Client: The target is a YchJ family protein from Actinomycetes: SPTTKALYRERISAFVVGDAGYLLRTWHPATRPARLDVEGTADGPRWTGLEILTTTGGSAFHAEGTVAFRAHYTTADGPGVQEEHSRFLRHEGLWVYHSAL

The starting nanobody, numbered sequentially, is: QVQLVESGGGLVQAGGSLRLSCAASGIIFSFLVMAWYRQDPGKQRALVARIGRRGSTEYDDSVKGRFTISRDNAKNTVHLQMNSLKPEDTAVYYCNAEDPLTGTEYWGQGTQVTVSS

The predicted pose of the binder on its target:
């Protein structure tokens, strides 16, 4: 994907299904964890929507970008919401996740 | 705001038991990897036990067979059952949560465990 919004959606999908490889490949090397314990499950929370609150940069011509978003999901106990503010950088020509702000 | 609040620490004689608890708020608990760390004076915090989102566990070799980590996602709590305590287990114990999507870590204030001989 060419944008930070698209990358975040892909990373949420990977997180839900437990695809640690994709999460690590799309993580900036300077901040990438040495280990990643992601356990996907068919019965776990399901992501149902993404609400972009603010962005800076993040287009094909930028080197940095930030996204503040609200992610919606369903759990066994009903709907939930998690807010995040994240920094993305270009690394070797591709957008990657860098860190939470 | 995300908060982790530990309880259950205290003074116990060698051979005794304690149960530490950590209550989480302000975050979706079922997404988090939970852990207990300990800190000795002048040293970095060291992992004691970790429990994944589906309950997979990892223990430091020194506590295997004596400590058990567990989680209750309905109550947003993680516990550390500490049995057969030794004076070497004396430390401040910290609750830790990690969001695997972002790498963000959250820490509690710590609870003192003191094991007398």
């Amino acid at each position: 994907s060419p944008t930070t919004k698209a990358l975040y959606r892909e990373r949420i999908s990977a997180f839900v299904v437990g695809d640690a490889g994709y999460l690590l490949r799309t993580w900036h090397p300077a901040t990438r964890p040495a280990r990643l314990d992601v356990e996907g499950t068919a019965d776990g929370p399901r992501w149902t929507g993404l609400e972009i609150l603010t962005t800076t940069g993040g287009s094909a011509f930028h080197a940095e970008g930030t996204v503040a978003f609200r992610a919606h999901y369903t759990t066994a106990d009903g709907p939930g919401v998690q807010e995040e503010h994240s920094r993305f950088l270009r690394h070797e020509g591709l957008w990657v996740y860098h860190s939470a702000l | 705001q995300v908060q982790l609040v530990e309880s259950g620490g205290g003074l116990v004689q060698a051979g005794g038991s304690l149960r530490l608890s950590c209550a989480a708020s302000g975050i979706i608990f079922s997404f988090l990897v939970m852990a207990w760390y300990r800190q000795d004076p002048g040293k970095q915090r060291a992992l004691v036990a970790r429990i994944g989102r589906r309950g997979s566990t990892e223990y430091d070799d020194s506590v295997k067979g004596r400590f058990t980590i567990s989680r209750d996602n309905a109550k947003n709590t993680v516990h550390l059952q500490m049995n057969s305590l030794k004076p070497e287990d004396t430390a401040v114990y910290y609750c830790n949560a990690e969001d695997p999507l972002t790498g963000t870590e959250y820490w509690g204030q710590g609870t003192q465990v003191t094991v007398s001989s």

Consultant: All structures and outcomes discussed here are computed, not measured.

Client: How does the first trial, E98L/L101Y in the binder's CDR3, fare?

Consultant: It ranks worse, so the starting design remains the template, our running best. Binder Leu101 lies against target Tyr8, Arg11 and Phe15, with a backbone hydrogen bond to Arg11, while Glu98 has no consistent partner. The variant cannot be placed reliably, and neither edit can be blamed alone.

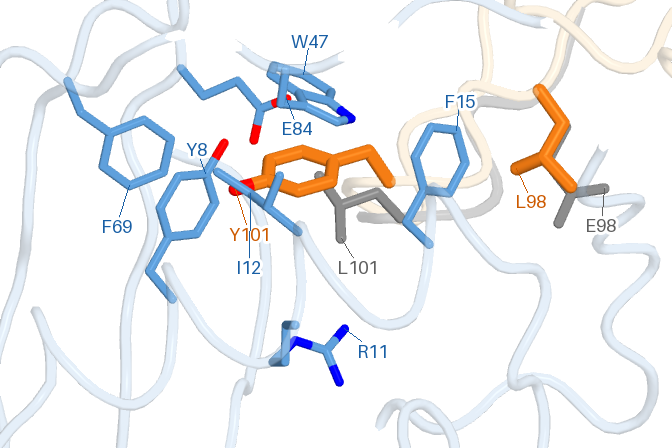
E98L/L101Y overlaid on the earlier pose near target Tyr8, Arg11 and Phe15, with old side chains gray, new ones orange and target residues blue. Here and below, any dashes link polar atoms that lie close in one sampled model; some don't hold up in repeat predictions, and the text doesn't count them.

Client: What about I28T/E58D, in CDR1 and CDR2?

Consultant: The ranking is essentially unchanged, and the template stays. Thr28 keeps isoleucine's packing against target Tyr73 and adds a hydrogen bond to it. The shorter Asp58 gives up a marginal contact with target Arg35.

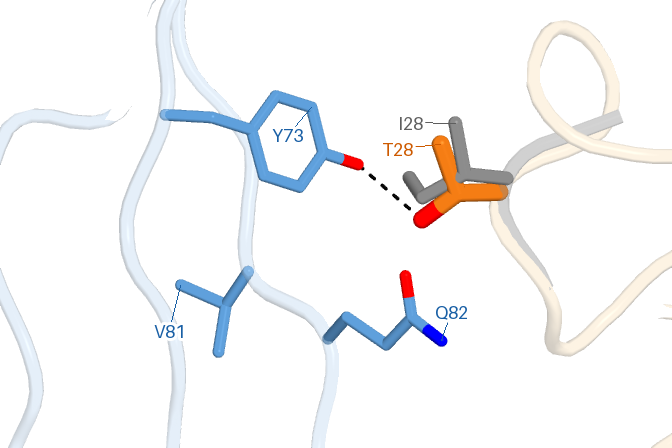
I28T beside target Tyr73, Val81 and Gln82.

Client: And G52V in CDR2?

Consultant: The modelled interface improves, making this the template. Gly52 only grazes target Glu39, whereas valine rests against Asp37 and Glu39, probably filling vacant space. Binder Arg50 gains a salt bridge to Asp37, and Phe31 trades target Tyr73 for Thr41. Binder Arg53 leaves Phe15, and its side-chain hydrogen bond moves from the backbone of Glu39 to that of Gly40.

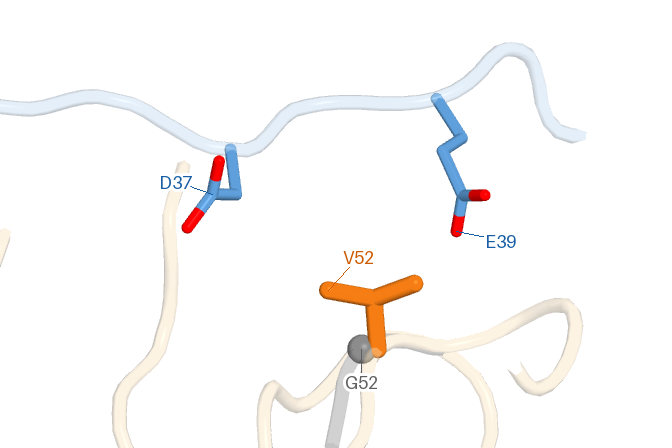
G52V beside target Asp37 and Glu39.

Client: What does V52H/R53G do?

Consultant: It ranks far worse, with no dependable pose. Histidine may be too bulky for valine's place, and glycine cannot supply Arg53's salt bridge to target Asp43 or its bond to Gly40. Either could be responsible.

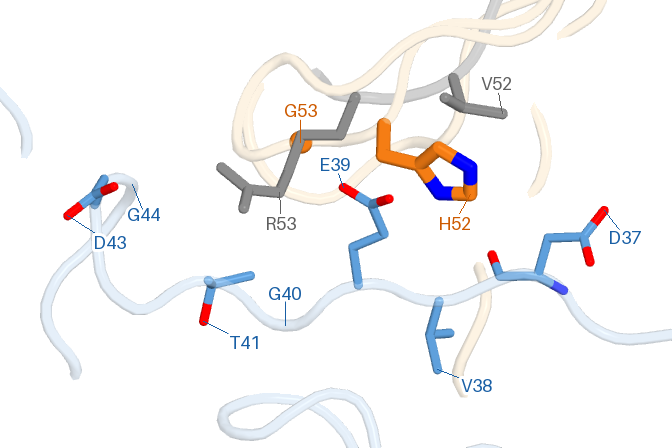
V52H/R53G along the target loop from Asp37 to Gly44.

Client: How about E58W?

Consultant: It is predicted to weaken binding. In this template, binder Glu58 forms a salt bridge with target Arg35. Tryptophan's placement is uncertain, but exchanging that charge for a large neutral ring is a plausible cost.

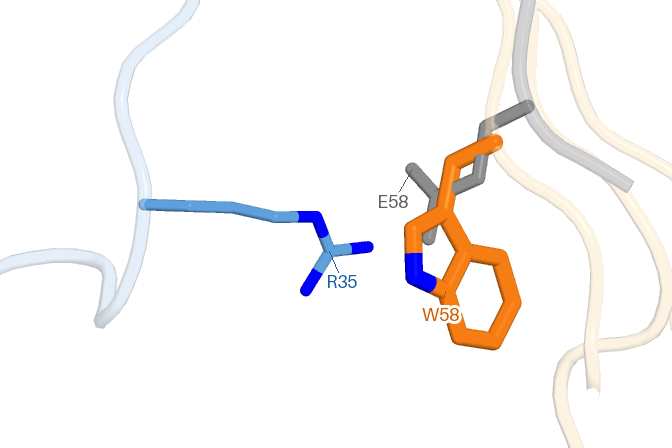
E58W beside target Arg35.

Client: And F31W, in CDR1?

Consultant: It underperforms badly in silico. Binder Phe31 nestles among target Phe15, Thr41, Pro45 and Trp47. No trustworthy pose emerges, so I can only infer that this largely nonpolar pocket is too tight for the bigger ring.

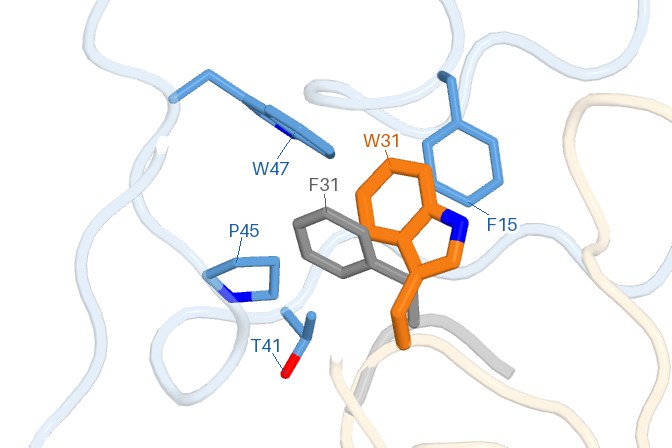
F31W among target Phe15, Thr41, Pro45 and Trp47.

Client: What happens with L101P?

Consultant: It is expected to reduce affinity sharply. Leu101 now covers Arg11, Ile12 and Phe15 on a target helix. Proline's contacts are unresolved, but it probably reaches less of that surface and constrains the CDR3 backbone.

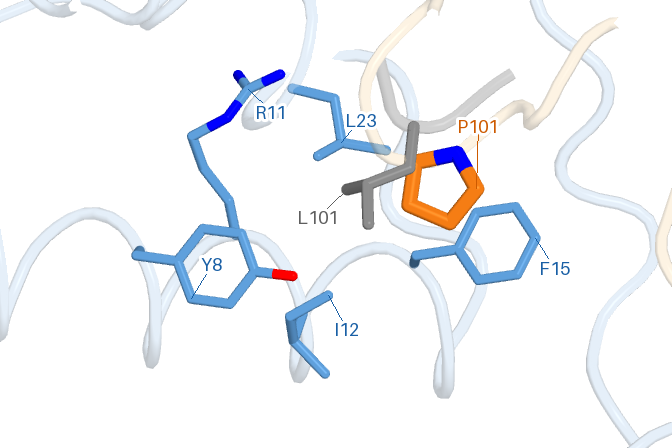
L101P near target Arg11, Ile12 and Phe15.

Client: And R54K/L101F?

Consultant: It ranks about level and is not adopted. Phe101 extends leucine's packing to target Tyr8 and Leu23 but lacks the backbone bond to Arg11, and binder Thr102 stops packing against Tyr97. In CDR2, Lys54 holds on to target Glu39 but loses arginine's salt bridge to Asp43. Gains and losses may cancel.

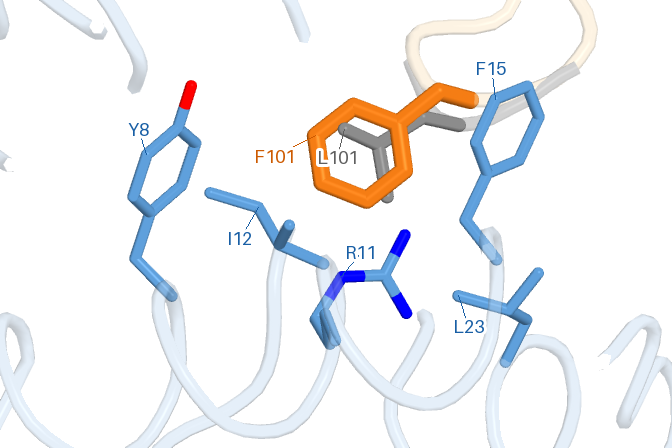
L101F among target Tyr8, Arg11, Ile12, Phe15 and Leu23.

Client: What comes of R53K?

Consultant: The modelled interface deteriorates. Lysine keeps the salt bridge to target Asp43 and meets Thr41, but Arg53's hydrogen bonds to Glu39 and Gly40 disappear, although binder Ser56 gains one to Glu39. Charge alone seems insufficient; arginine's branched tip may suit this loop better.

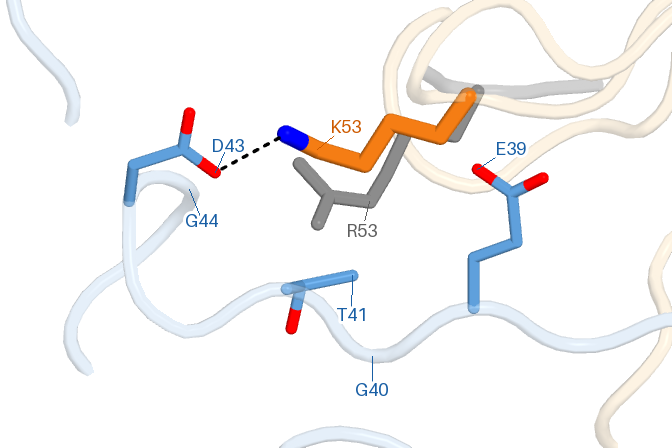
R53K near target Glu39, Gly40, Thr41 and Asp43.

Client: How does I28L/G103E compare?

Consultant: It ranks far worse. Binder Ile28 sits against target Pro45 and Tyr73, and Gly103 in CDR3 skims Trp27. With two edits and no reliable pose, the contacts cannot say whether altered branching or the added acid is responsible.

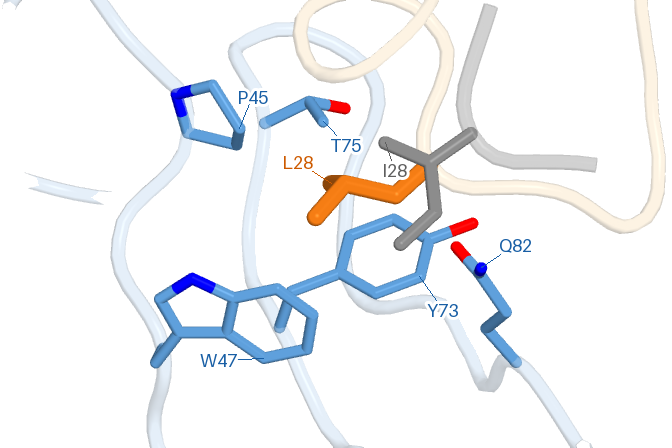
I28L near target Pro45, Trp47 and Tyr73.

Client: And G103A alone?

Consultant: Predicted binding hardly moves, so glycine stays. The added methyl makes fuller contact with target Trp27, and binder Leu101 picks up Tyr8. There appears to be room for a small side chain, without clear benefit.

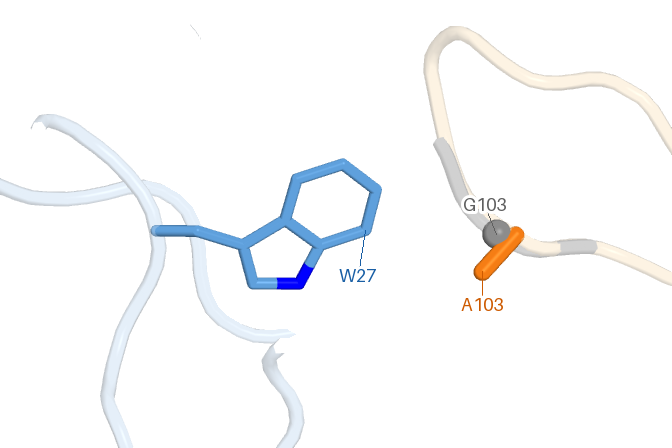
G103A beside target Trp27.

Client: What about S30N/L101F?

Consultant: This pair outperforms the template in silico, and both edits carry forward. In CDR1, Asn30 settles against target Pro45, which serine only brushes. Phe101 again adds Tyr8 and Leu23, its broad ring plausibly suiting that hydrophobic patch, while the backbone bond to Arg11 and binder Thr102's packing against Tyr97 drop out. Neither edit appears alone, so the credit belongs to the pair.

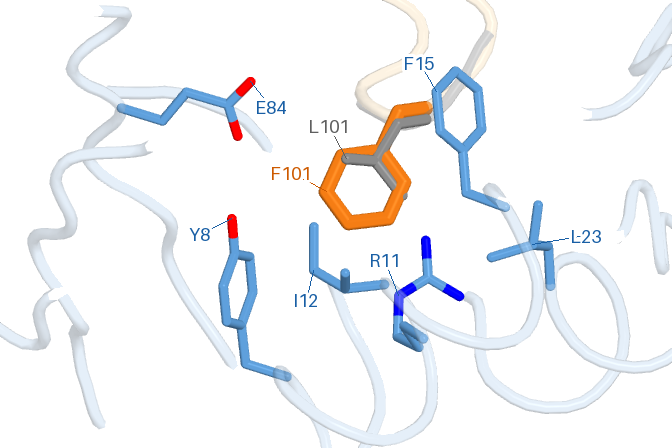
L101F with target Tyr8, Ile12, Phe15, Leu23 and Glu84.

Client: How does P100R in CDR3 fare?

Consultant: It is expected to reduce affinity. Binder Pro100 contacts target Phe15, whereas arginine lies against Leu36. CDR2 also loses the salt bridges from Arg50 to target Asp37 and from Glu58 to target Arg35, plus Val52's contact with Asp37. Proline may help hold a shape that lets both loops engage.

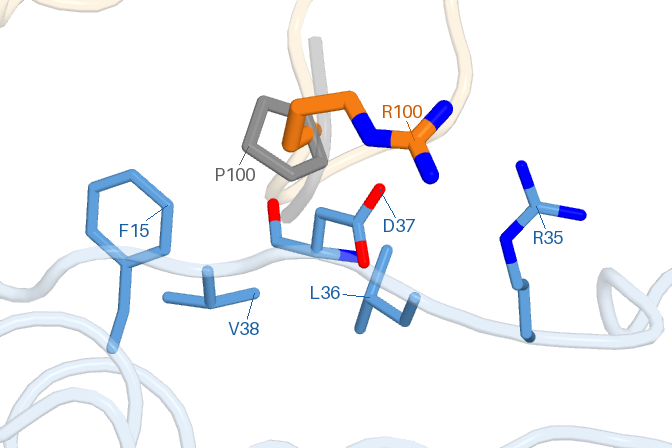
P100R near target Phe15, Arg35, Leu36 and Asp37.

Client: And T102R, in the same loop?

Consultant: It ranks worse. Arginine retains threonine's packing against target Glu84 and Ala100 and its backbone bond to Tyr97, adding a salt bridge to Glu84. However, CDR2 rearranges: despite new hydrogen bonds to the target backbone, Val52 loses Asp37, and Arg53 loses Gly40 and Asp43. Those distant losses may outweigh the new charge pair.

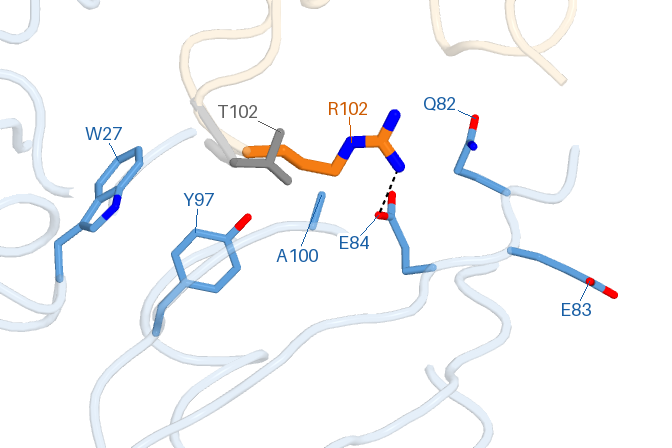
T102R near target Glu84, Tyr97 and Ala100.

Client: What does D99Y do?

Consultant: It is predicted to strengthen binding greatly and becomes the template. Asp99 in CDR3 puts a negative charge near target Glu84. Tyrosine instead hydrogen-bonds to Glu84 and packs against it and Phe15, probably replacing repulsion with attraction. Binder Ile28 gains target Gly80, Phe31 shifts from Thr41 and Trp47 to Tyr73 and Gln82, and Val52 releases Glu39.

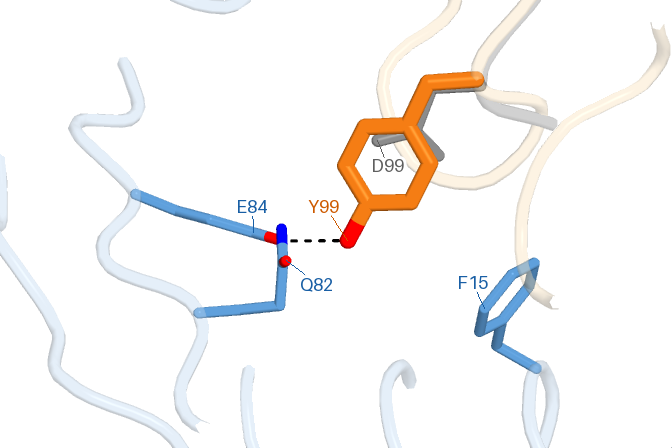
D99Y beside target Phe15, Gln82 and Glu84.

Client: How about F31I?

Consultant: The modelled interface deteriorates severely. Isoleucine keeps target Phe15 and Pro45 but misses Tyr73 and Gln82. Binder Ile28, Asn30 and Pro100 also lose Gly80, Pro45 and Asp37, respectively. Taken with F31W, this suggests a site closely matched to phenylalanine's size and shape.

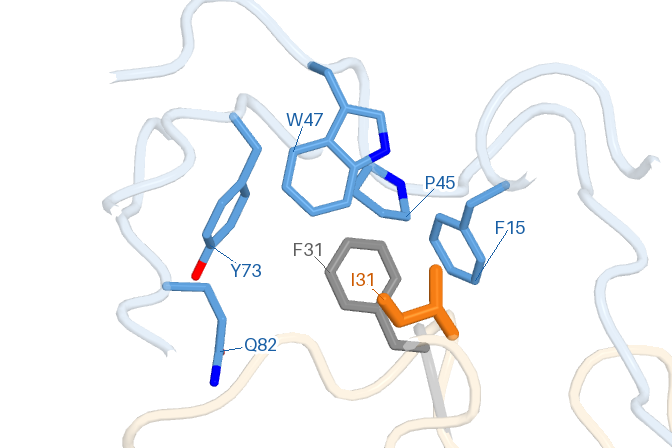
F31I among target Phe15, Pro45, Tyr73 and Gln82.

Client: And F101Y?

Consultant: It underperforms by a wide margin in silico. Here binder Phe101 is surrounded by target Tyr8, Arg11, Ile12, Phe15, Leu23 and Glu84, with a backbone bond to Arg11. Tyrosine yields no convincing pose. Its hydroxyl may be hard to bury there, which would also fit E98L/L101Y.

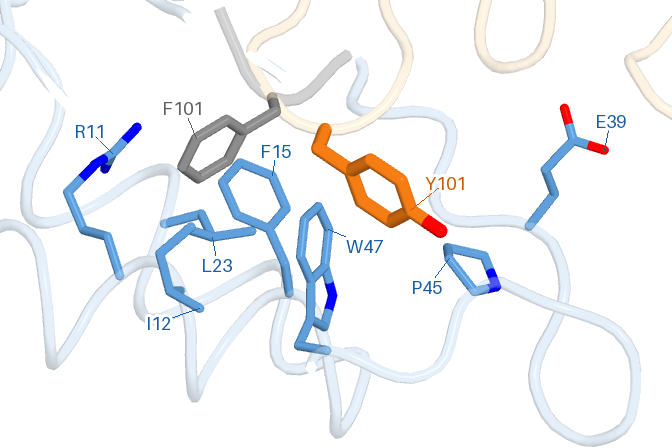
F101Y near target Arg11, Ile12, Phe15 and Leu23.

Client: Which design is best overall?

Consultant: The one carrying S30N/G52V/D99Y/L101F. It ranks far better than the start, with moderate confidence in its predicted interface. Its sequence is: QVQLVESGGGLVQAGGSLRLSCAASGIIFNFLVMAWYRQDPGKQRALVARIVRRGSTEYDDSVKGRFTISRDNAKNTVHLQMNSLKPEDTAVYYCNAEYPFTGTEYWGQGTQVTVSS

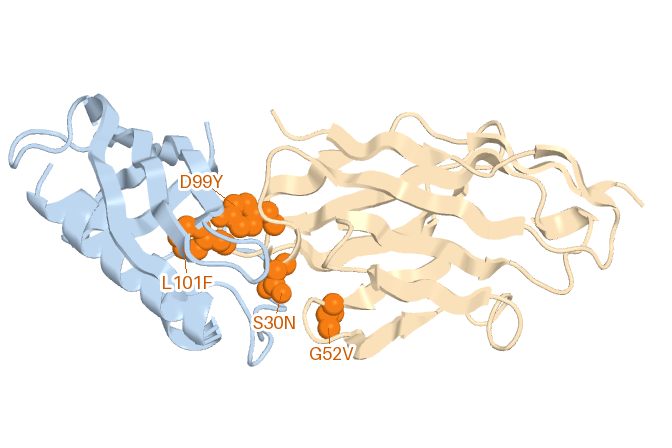
The final complex, target pale blue and binder pale orange, with the S30N/G52V/D99Y/L101F side chains as orange spheres.

Client: So what does this target want from a binder?

Consultant: The predictions favor aromatic side chains around target Phe15: binder Phe31 reaching Pro45 and Tyr73, Tyr99 bonding to Glu84, and Phe101 covering the helical patch, adopted together with Asn30. Along the target loop beginning at Arg35, they favor compact Val52, hydrogen-bonding Arg53, and complementary charges, with binder Arg50 facing Asp37 and Glu58 facing Arg35. Pro100 and Thr102 are both preferred to arginine.

They disfavor an acid at binder position 99, tryptophan or isoleucine at 31, tyrosine or proline at 101, lysine at 53 and tryptophan at 58. They also suggest weighing every added contact against what the other loops lose.